# Editing a nanobody against a Myxococcota HNH endonuclease

The starting nanobody covered a surface built from a helix near the C-terminus of the target, the loop and helix that follow it, and smaller patches from earlier in the chain. The target was an HNH endonuclease from Myxococcota, possibly a single domain of the full protein. All structures and outcomes were computed, not measured, with the effect of each edit inferred from the predicted interface.

Target sequence: MSSRTRWLVLAVVATDTTFVRARYGDHEAFIGKCLHCGARLVVGLDGEPVSRATIEHVLPRAHGGTDALENLALACARCNSEKGVRHDSKPRFDGRLAEVVESLAKRRMERWAEPPESLREAHARYLARREPPKKRR

Starting nanobody: QVQLQESGGGLVQAGGSLRLSCAASGSTFSKFNLGWYRQAPGKLRELVAAINPNGFTSYADSVKGRFTISRDNAKNTVYLQMNSLKAEDTAVYYCNARRRSGGENENYWGQGTQVTVSS

Residues are numbered sequentially along each chain, not by an antibody scheme. Each design was made from, and compared with, the best one so far, called the running best.

## CDR2 and the patch around target Met109

The first design changed Phe56 to Leu in CDR2 and Asn105 to Asp in CDR3. Computationally, this binder bound far less favorably than the running best. Phe56 had rested against target Glu70 and Met109, and Asn105 against target Thr17, but the variant could not be placed reliably. Losing an aromatic face that suits methionine may have mattered, as may the added negative charge; the two were not tested apart.

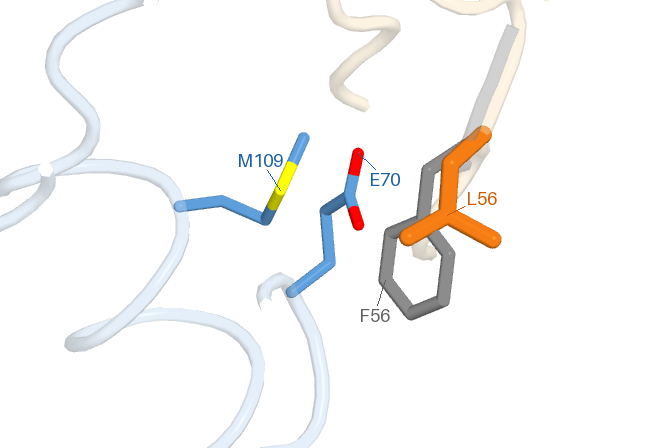
Phe56 to Leu, overlaid on the earlier pose beside target Glu70 and Met109, with the old side chain gray, the new one orange and target residues blue. Dashes in these pictures mark polar contacts in a single prediction; the discussion ignores those that don't recur across predictions.

The next design combined Ala50 to Gln, Asn52 to Asp, Pro53 to Asn and Phe56 to Asn, all in CDR2. It was likely a much poorer binder than the running best. Ala50, Asn52 and Phe56 had all touched target Met109, Asn52 had hydrogen-bonded to target Glu70, and Pro53 had lain against target Glu114. No dependable pose emerged. The edits plausibly made the surroundings of the methionine too polar and set an acid against Glu70, although none could be blamed individually.

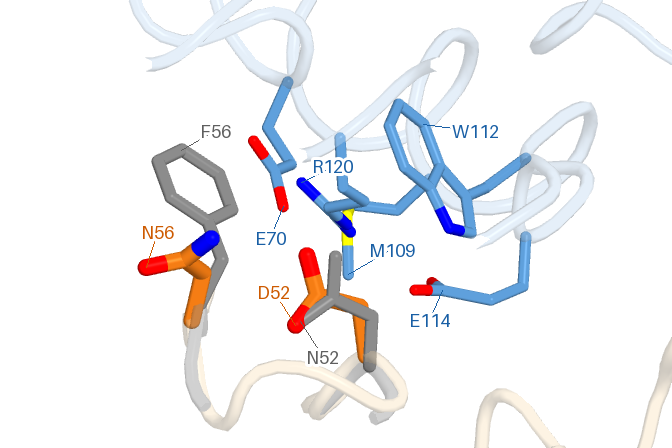
Asn52 to Asp and Phe56 to Asn, overlaid on the earlier pose with target Glu70, Met109, Trp112, Glu114 and Arg120.

## CDR1, CDR2 and the target loop from Trp112 to Glu114

Pro53 to Gly was tested alone in CDR2. Against the running best, this variant roughly tied on predicted affinity and was not kept. Glycine has a backbone NH that proline lacks, and packing against target Glu114 gave way to a backbone hydrogen bond with it. Among other shifts, binder Asn54 gained a hydrogen bond to target Glu70, while binder Arg100 lost one to the backbone of target Thr17. Gains and losses apparently balanced.

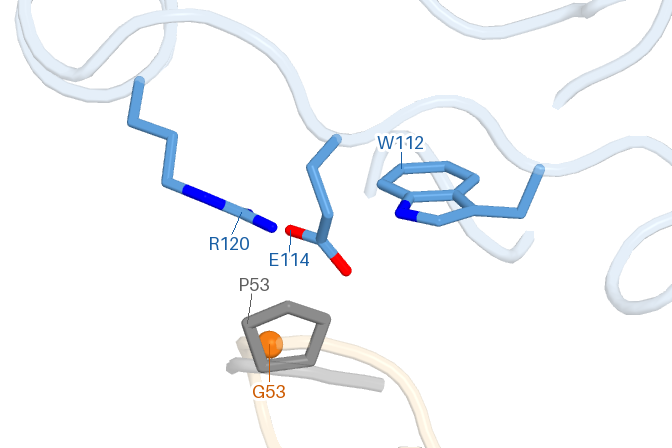
Pro53 to Gly, with target Trp112, Glu114 and Arg120.

In CDR1, Asn33 was changed to Asp. The predicted effect on binding was severely detrimental. Asn33 had packed against target Trp112 and hydrogen-bonded to the backbone of target Met109, whereas the variant had no well-defined position on the target. Aspartate is almost the same size as asparagine, so the likely cost was a partly buried charge beside the tryptophan ring and backbone carbonyls.

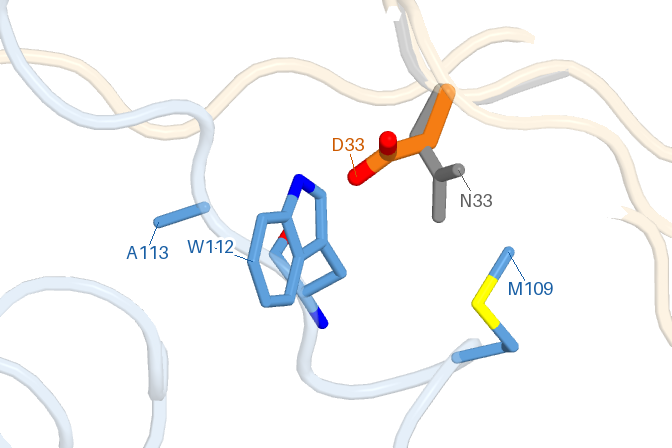
Asn33 to Asp, overlaid on the earlier pose with target Met109, Trp112 and Ala113.

Also in CDR1, Lys31 was changed to Arg. Relative to the running best, this made the modelled interaction much weaker. Lys31 had only grazed target Glu114, and arginine kept its positive charge, yet the binding mode became uncertain. The contacts did not explain the loss.

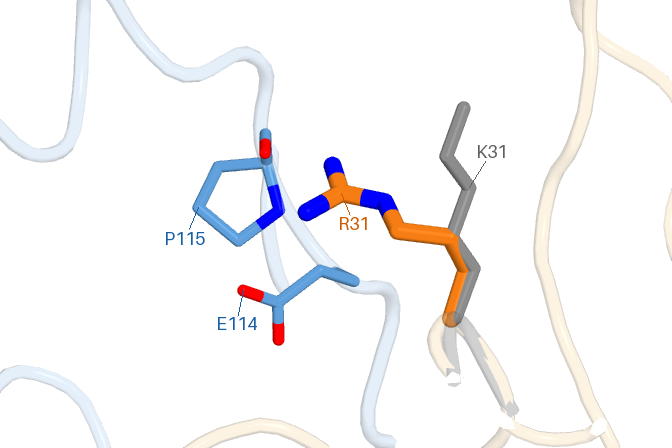
Lys31 to Arg, overlaid on the earlier pose with target Glu114 and Pro115.

Another CDR2 design changed Pro53 to Glu. Computationally, it bound far less favorably than the running best. Proline had sat against target Glu114, with target Glu117 nearby, and the variant yielded no trustworthy pose. Since glycine had been tolerated here, repulsion between acids was a likelier cause than loss of the proline ring.

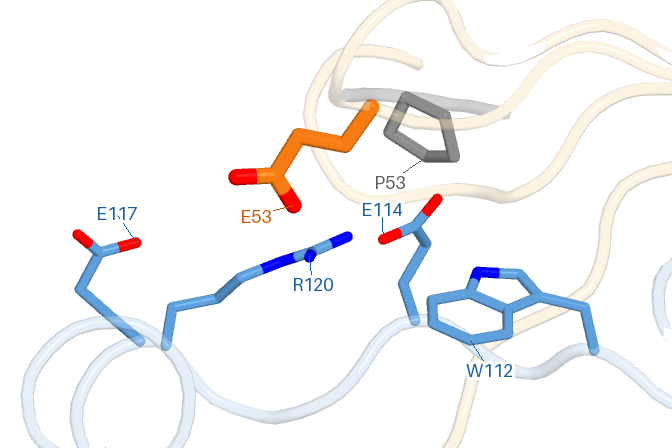
Pro53 to Glu, with target Trp112, Glu114, Glu117 and Arg120.

## CDR3 and the target backbone

Asn54 to Asp in CDR2 was paired with Arg100 to Ser in CDR3. The result was likely a much poorer binder than the running best. Asn54 had lain against target Arg120, while Arg100 had hydrogen-bonded to the backbone of target Thr17 and Phe19 and touched target Ala113. The variant's placement was unresolved. Serine is probably too short to reach those backbone groups, and although an acid at 54 might suit Arg120, it would also lie near target Glu70.

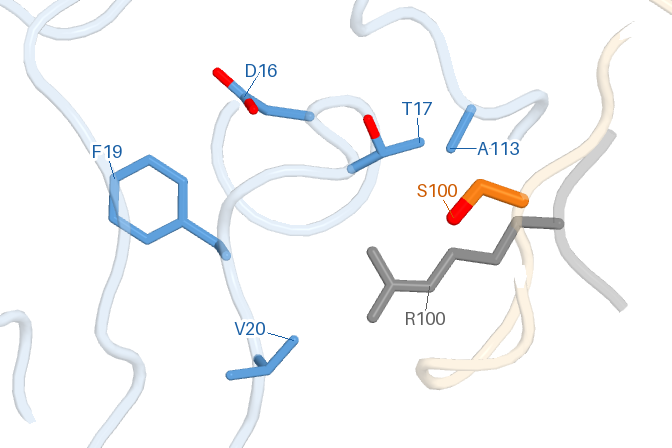
Arg100 to Ser, overlaid on the earlier pose with target Asp16, Thr17, Phe19, Val20 and Ala113.

The following design carried Phe56 to Lys and Ser58 to Gln in CDR2, with Arg98 to Asn and Arg100 to His in CDR3. Against the running best, it lost heavily on predicted affinity. Phe56 and Ser58 had flanked target Met109, and Arg98 had hydrogen-bonded to the backbone of target Glu110. No convincing complex was obtained. The design altered the packing on the methionine and removed both long hydrogen-bond donors at once, so either could have been responsible.

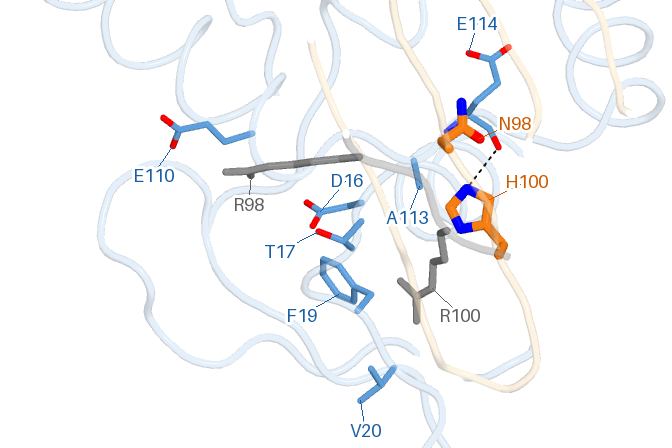
Arg100 to His and Arg98 to Asn, with target Asp16, Thr17, Phe19, Val20, Glu110, Ala113 and Glu114.

Asn33 to Arg in CDR1 was then combined with Arg100 to Leu in CDR3. The computed effect on binding was strongly detrimental, and the pose was again indeterminate. Arginine brought bulk and charge to the site against target Trp112, while a leucine side chain could not supply the hydrogen bonds that Arg100 had made to the target backbone. Both were plausible causes.

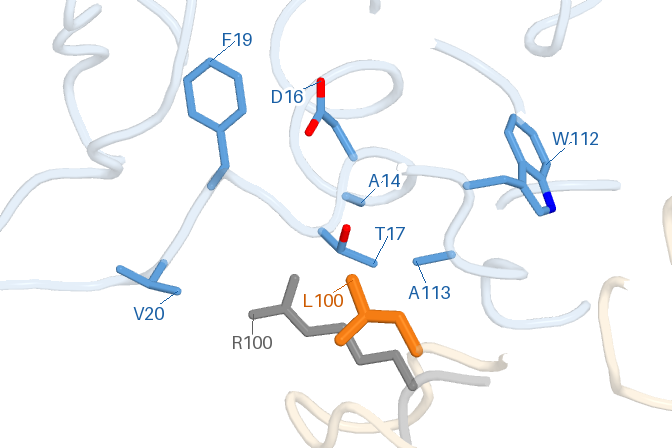
Arg100 to Leu, overlaid on the earlier pose with target Ala14, Asp16, Thr17, Phe19, Val20, Trp112 and Ala113.

## The binder face over target Met109 and Trp112

One design joined Phe32 to Leu and Asn33 to Leu in CDR1 with Pro53 to Gly and Ser58 to Ala in CDR2. Relative to the running best, these edits made the predicted interaction stronger, and all four were carried forward. Leu33 gave up the hydrogen bond to target Met109 but still packed against target Trp112, and Ala58 kept the contact with Met109. Leu32 just brushed target Glu114, where phenylalanine had made no consistent contact, and Gly53 hydrogen-bonded to that glutamate through its backbone. Binder Arg98 gained a hydrogen bond to the backbone of Trp112, and binder Arg100 exchanged its bond to target Thr17 for one to target Ala14.

A better nonpolar match to the tryptophan and methionine was a reasonable inference, especially as Gly53 alone had been neutral. However, none of the other edits was isolated.

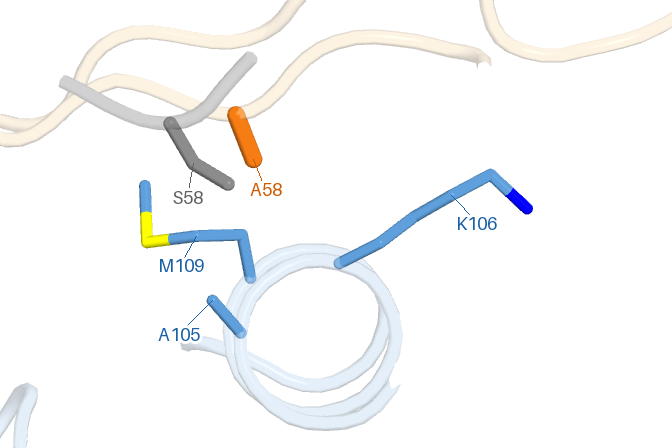
Ser58 to Ala, with target Ala105, Lys106 and Met109.

## The charged patch at target Glu114, Glu117 and Arg120

Gly53 to Arg in CDR2 was tested with Glu104 to Ile in CDR3. Computationally, this binder bound more favorably than the running best and replaced it. In place of glycine's backbone hydrogen bond, Arg53 formed salt bridges with target Glu114 and Glu117, despite lying close to the like charge of target Arg120. Binder Asn54 gained hydrogen bonds to target Glu70 and Arg120. Position 104 had no lasting target contact before or after. The salt bridges were therefore the most direct explanation, although removing an acid at 104 may also have helped.

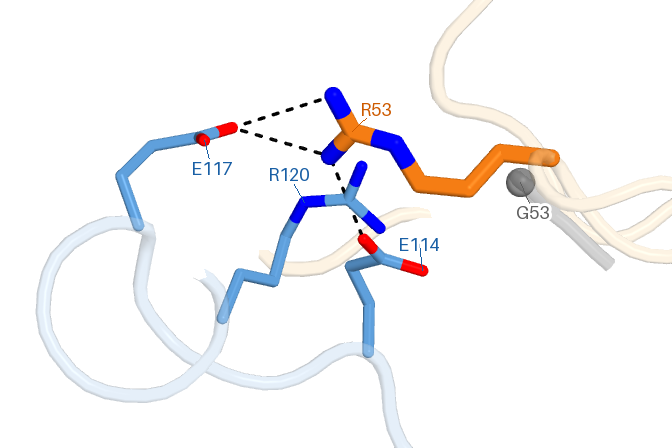
Gly53 to Arg, with target Glu114, Glu117 and Arg120.

Next, Asn54 was changed to His in CDR2, giving what was likely a much poorer binder than the running best. Asparagine had bridged target Glu70 and Arg120 with hydrogen bonds, but the histidine variant could not be positioned with confidence. The larger, rigid ring may have fitted badly between them.

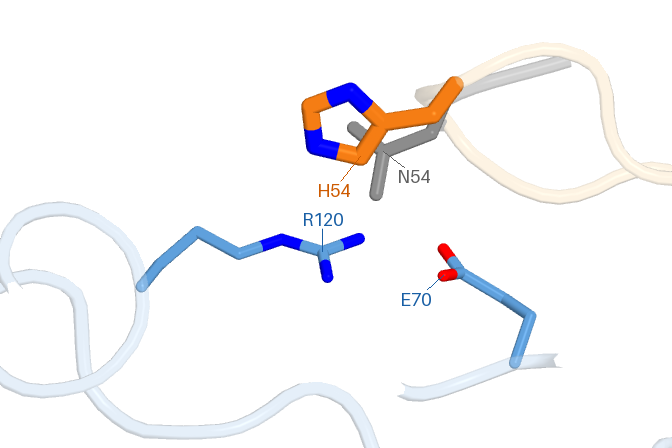
Asn54 to His, with target Glu70 and Arg120.

The same position was then changed from Asn54 to Ser. Against the running best, this variant won on predicted affinity and was kept. Serine retained the hydrogen bond to target Arg120 but not the one to target Glu70. Binder Arg53 traded its salt bridge and packing with target Glu114 for a backbone hydrogen bond, while staying paired with target Glu117. The contacts showed no obvious net gain, but together with the histidine result, the outcome suggested that this site favored a small side chain.

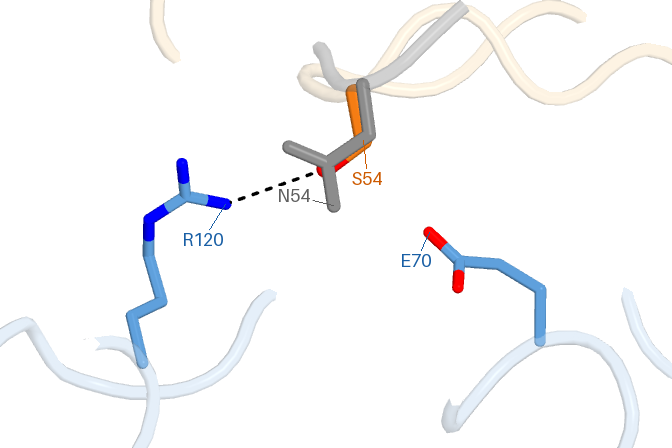
Asn54 to Ser, with target Glu70 and Arg120.

## The target helix and the CDR3 contacts

Ala58 to Arg in CDR2 was combined with Arg98 to Asp, Arg100 to Ile and Asn105 to Phe in CDR3. The predicted effect on binding was severely detrimental. Ala58 had fitted against target Ala105 and Met109, the two arginines had bonded to the backbone of target Glu110, Trp112 and Ala14, and Asn105 had touched target Thr17. The variant settled into no clear pose. Crowding against the helix and loss of the arginine hydrogen bonds were both credible causes but could not be separated.

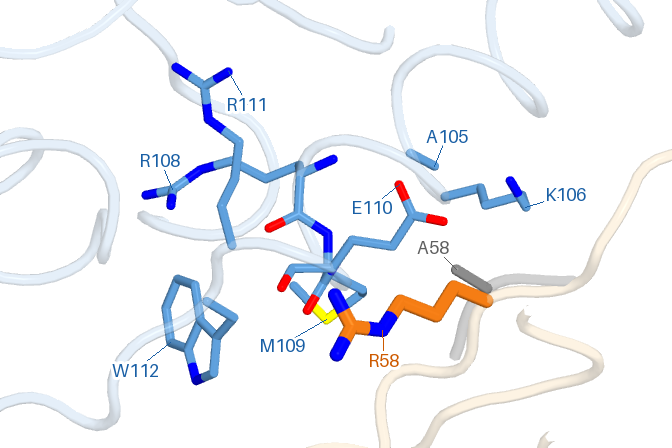
Ala58 to Arg, overlaid on the earlier pose with target Ala105, Lys106, Arg108, Met109, Glu110, Arg111 and Trp112.

## CDR1 and CDR2 around target Glu117

Arg53 was changed to Asp in CDR2. Relative to the running best, this made the modelled interaction weaker. Aspartate formed a salt bridge with target Arg120 and a hydrogen bond to target Trp112, but the arginine's bonds to target Glu114 and Glu117 were gone. Binder Lys31, which had also been paired with Glu117, lost that salt bridge, and binder Arg98 lost its bond to the Trp112 backbone. Pairing with Arg120 apparently did not compensate, consistent with the earlier result for glutamate at 53.

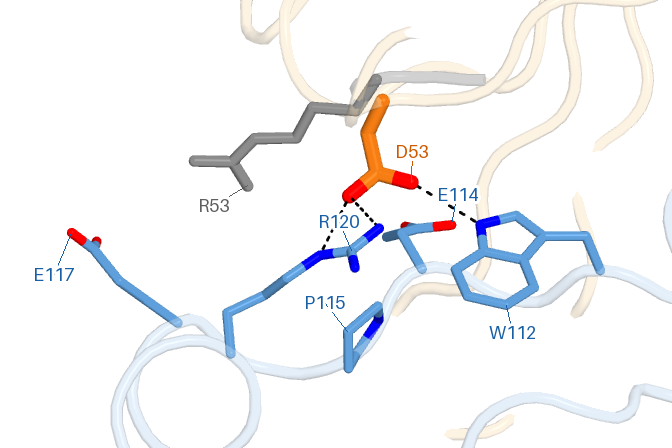
Arg53 to Asp, with target Trp112, Glu114, Pro115, Glu117 and Arg120.

Lys31 to Arg in CDR1 was also tested together with Arg53 to Gly in CDR2. Computationally, this binder bound less favorably than the running best. Gly53 kept the backbone hydrogen bond to target Glu114, and Arg31 only skimmed that residue, so both salt bridges to target Glu117 disappeared. CDR3 gained hydrogen bonds to the backbone of target Asp16, Thr17 and Phe19, while binder Ala58 and Ala60 lost packing on the helix. The missing salt bridges probably contributed, though the share of each edit was unknown.

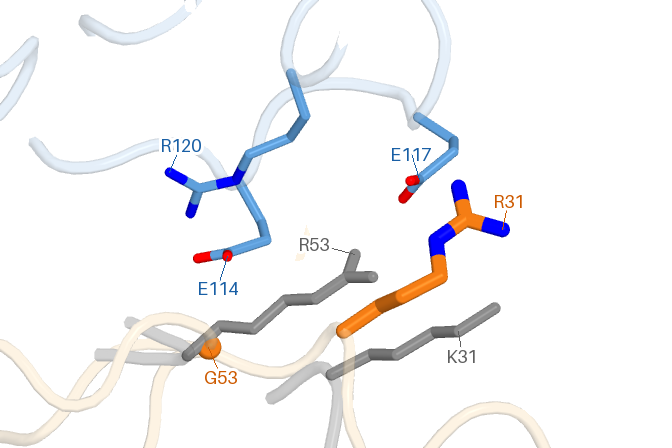
Arg53 to Gly and Lys31 to Arg, with target Glu114, Glu117 and Arg120.

## The interface as a whole

The best design overall differed from the start by Phe32 to Leu, Asn33 to Leu, Pro53 to Arg, Asn54 to Ser, Ser58 to Ala and Glu104 to Ile. It was predicted to bind far better than the starting nanobody, with a confidently modelled interface.

Final nanobody: QVQLQESGGGLVQAGGSLRLSCAASGSTFSKLLLGWYRQAPGKLRELVAAINRSGFTAYADSVKGRFTISRDNAKNTVYLQMNSLKAEDTAVYYCNARRRSGGINENYWGQGTQVTVSS

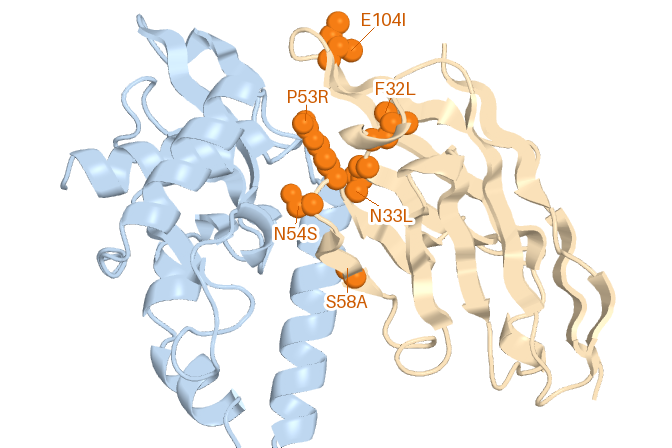
The whole final complex, with the target pale blue, the binder pale orange and side chains that differ from the start shown as orange spheres.

The predictions favored nonpolar cover for the target's exposed hydrophobic residues: Leu33 against Trp112, and Phe56 and a small Ala58 against Ala105 and Met109. Binder Asn52 offered a neutral hydrogen-bond partner to target Glu70, and framework residues Leu47, Ala60 and Lys64 extended the contact along the target helix. At the charged patch, the predictions favored Lys31 and Arg53 facing target Glu117, with a small, polar Ser54 beside target Arg120. Arg98 and Arg100 supplied long hydrogen-bond donors to the target backbone.

The predictions disfavored an acid at binder position 33 or 53, histidine at 54 and arginine at 31. Every design that replaced Phe56, Arg98 or Arg100 also fared far worse, so the predictions supported keeping them, although each was only ever changed alongside other residues.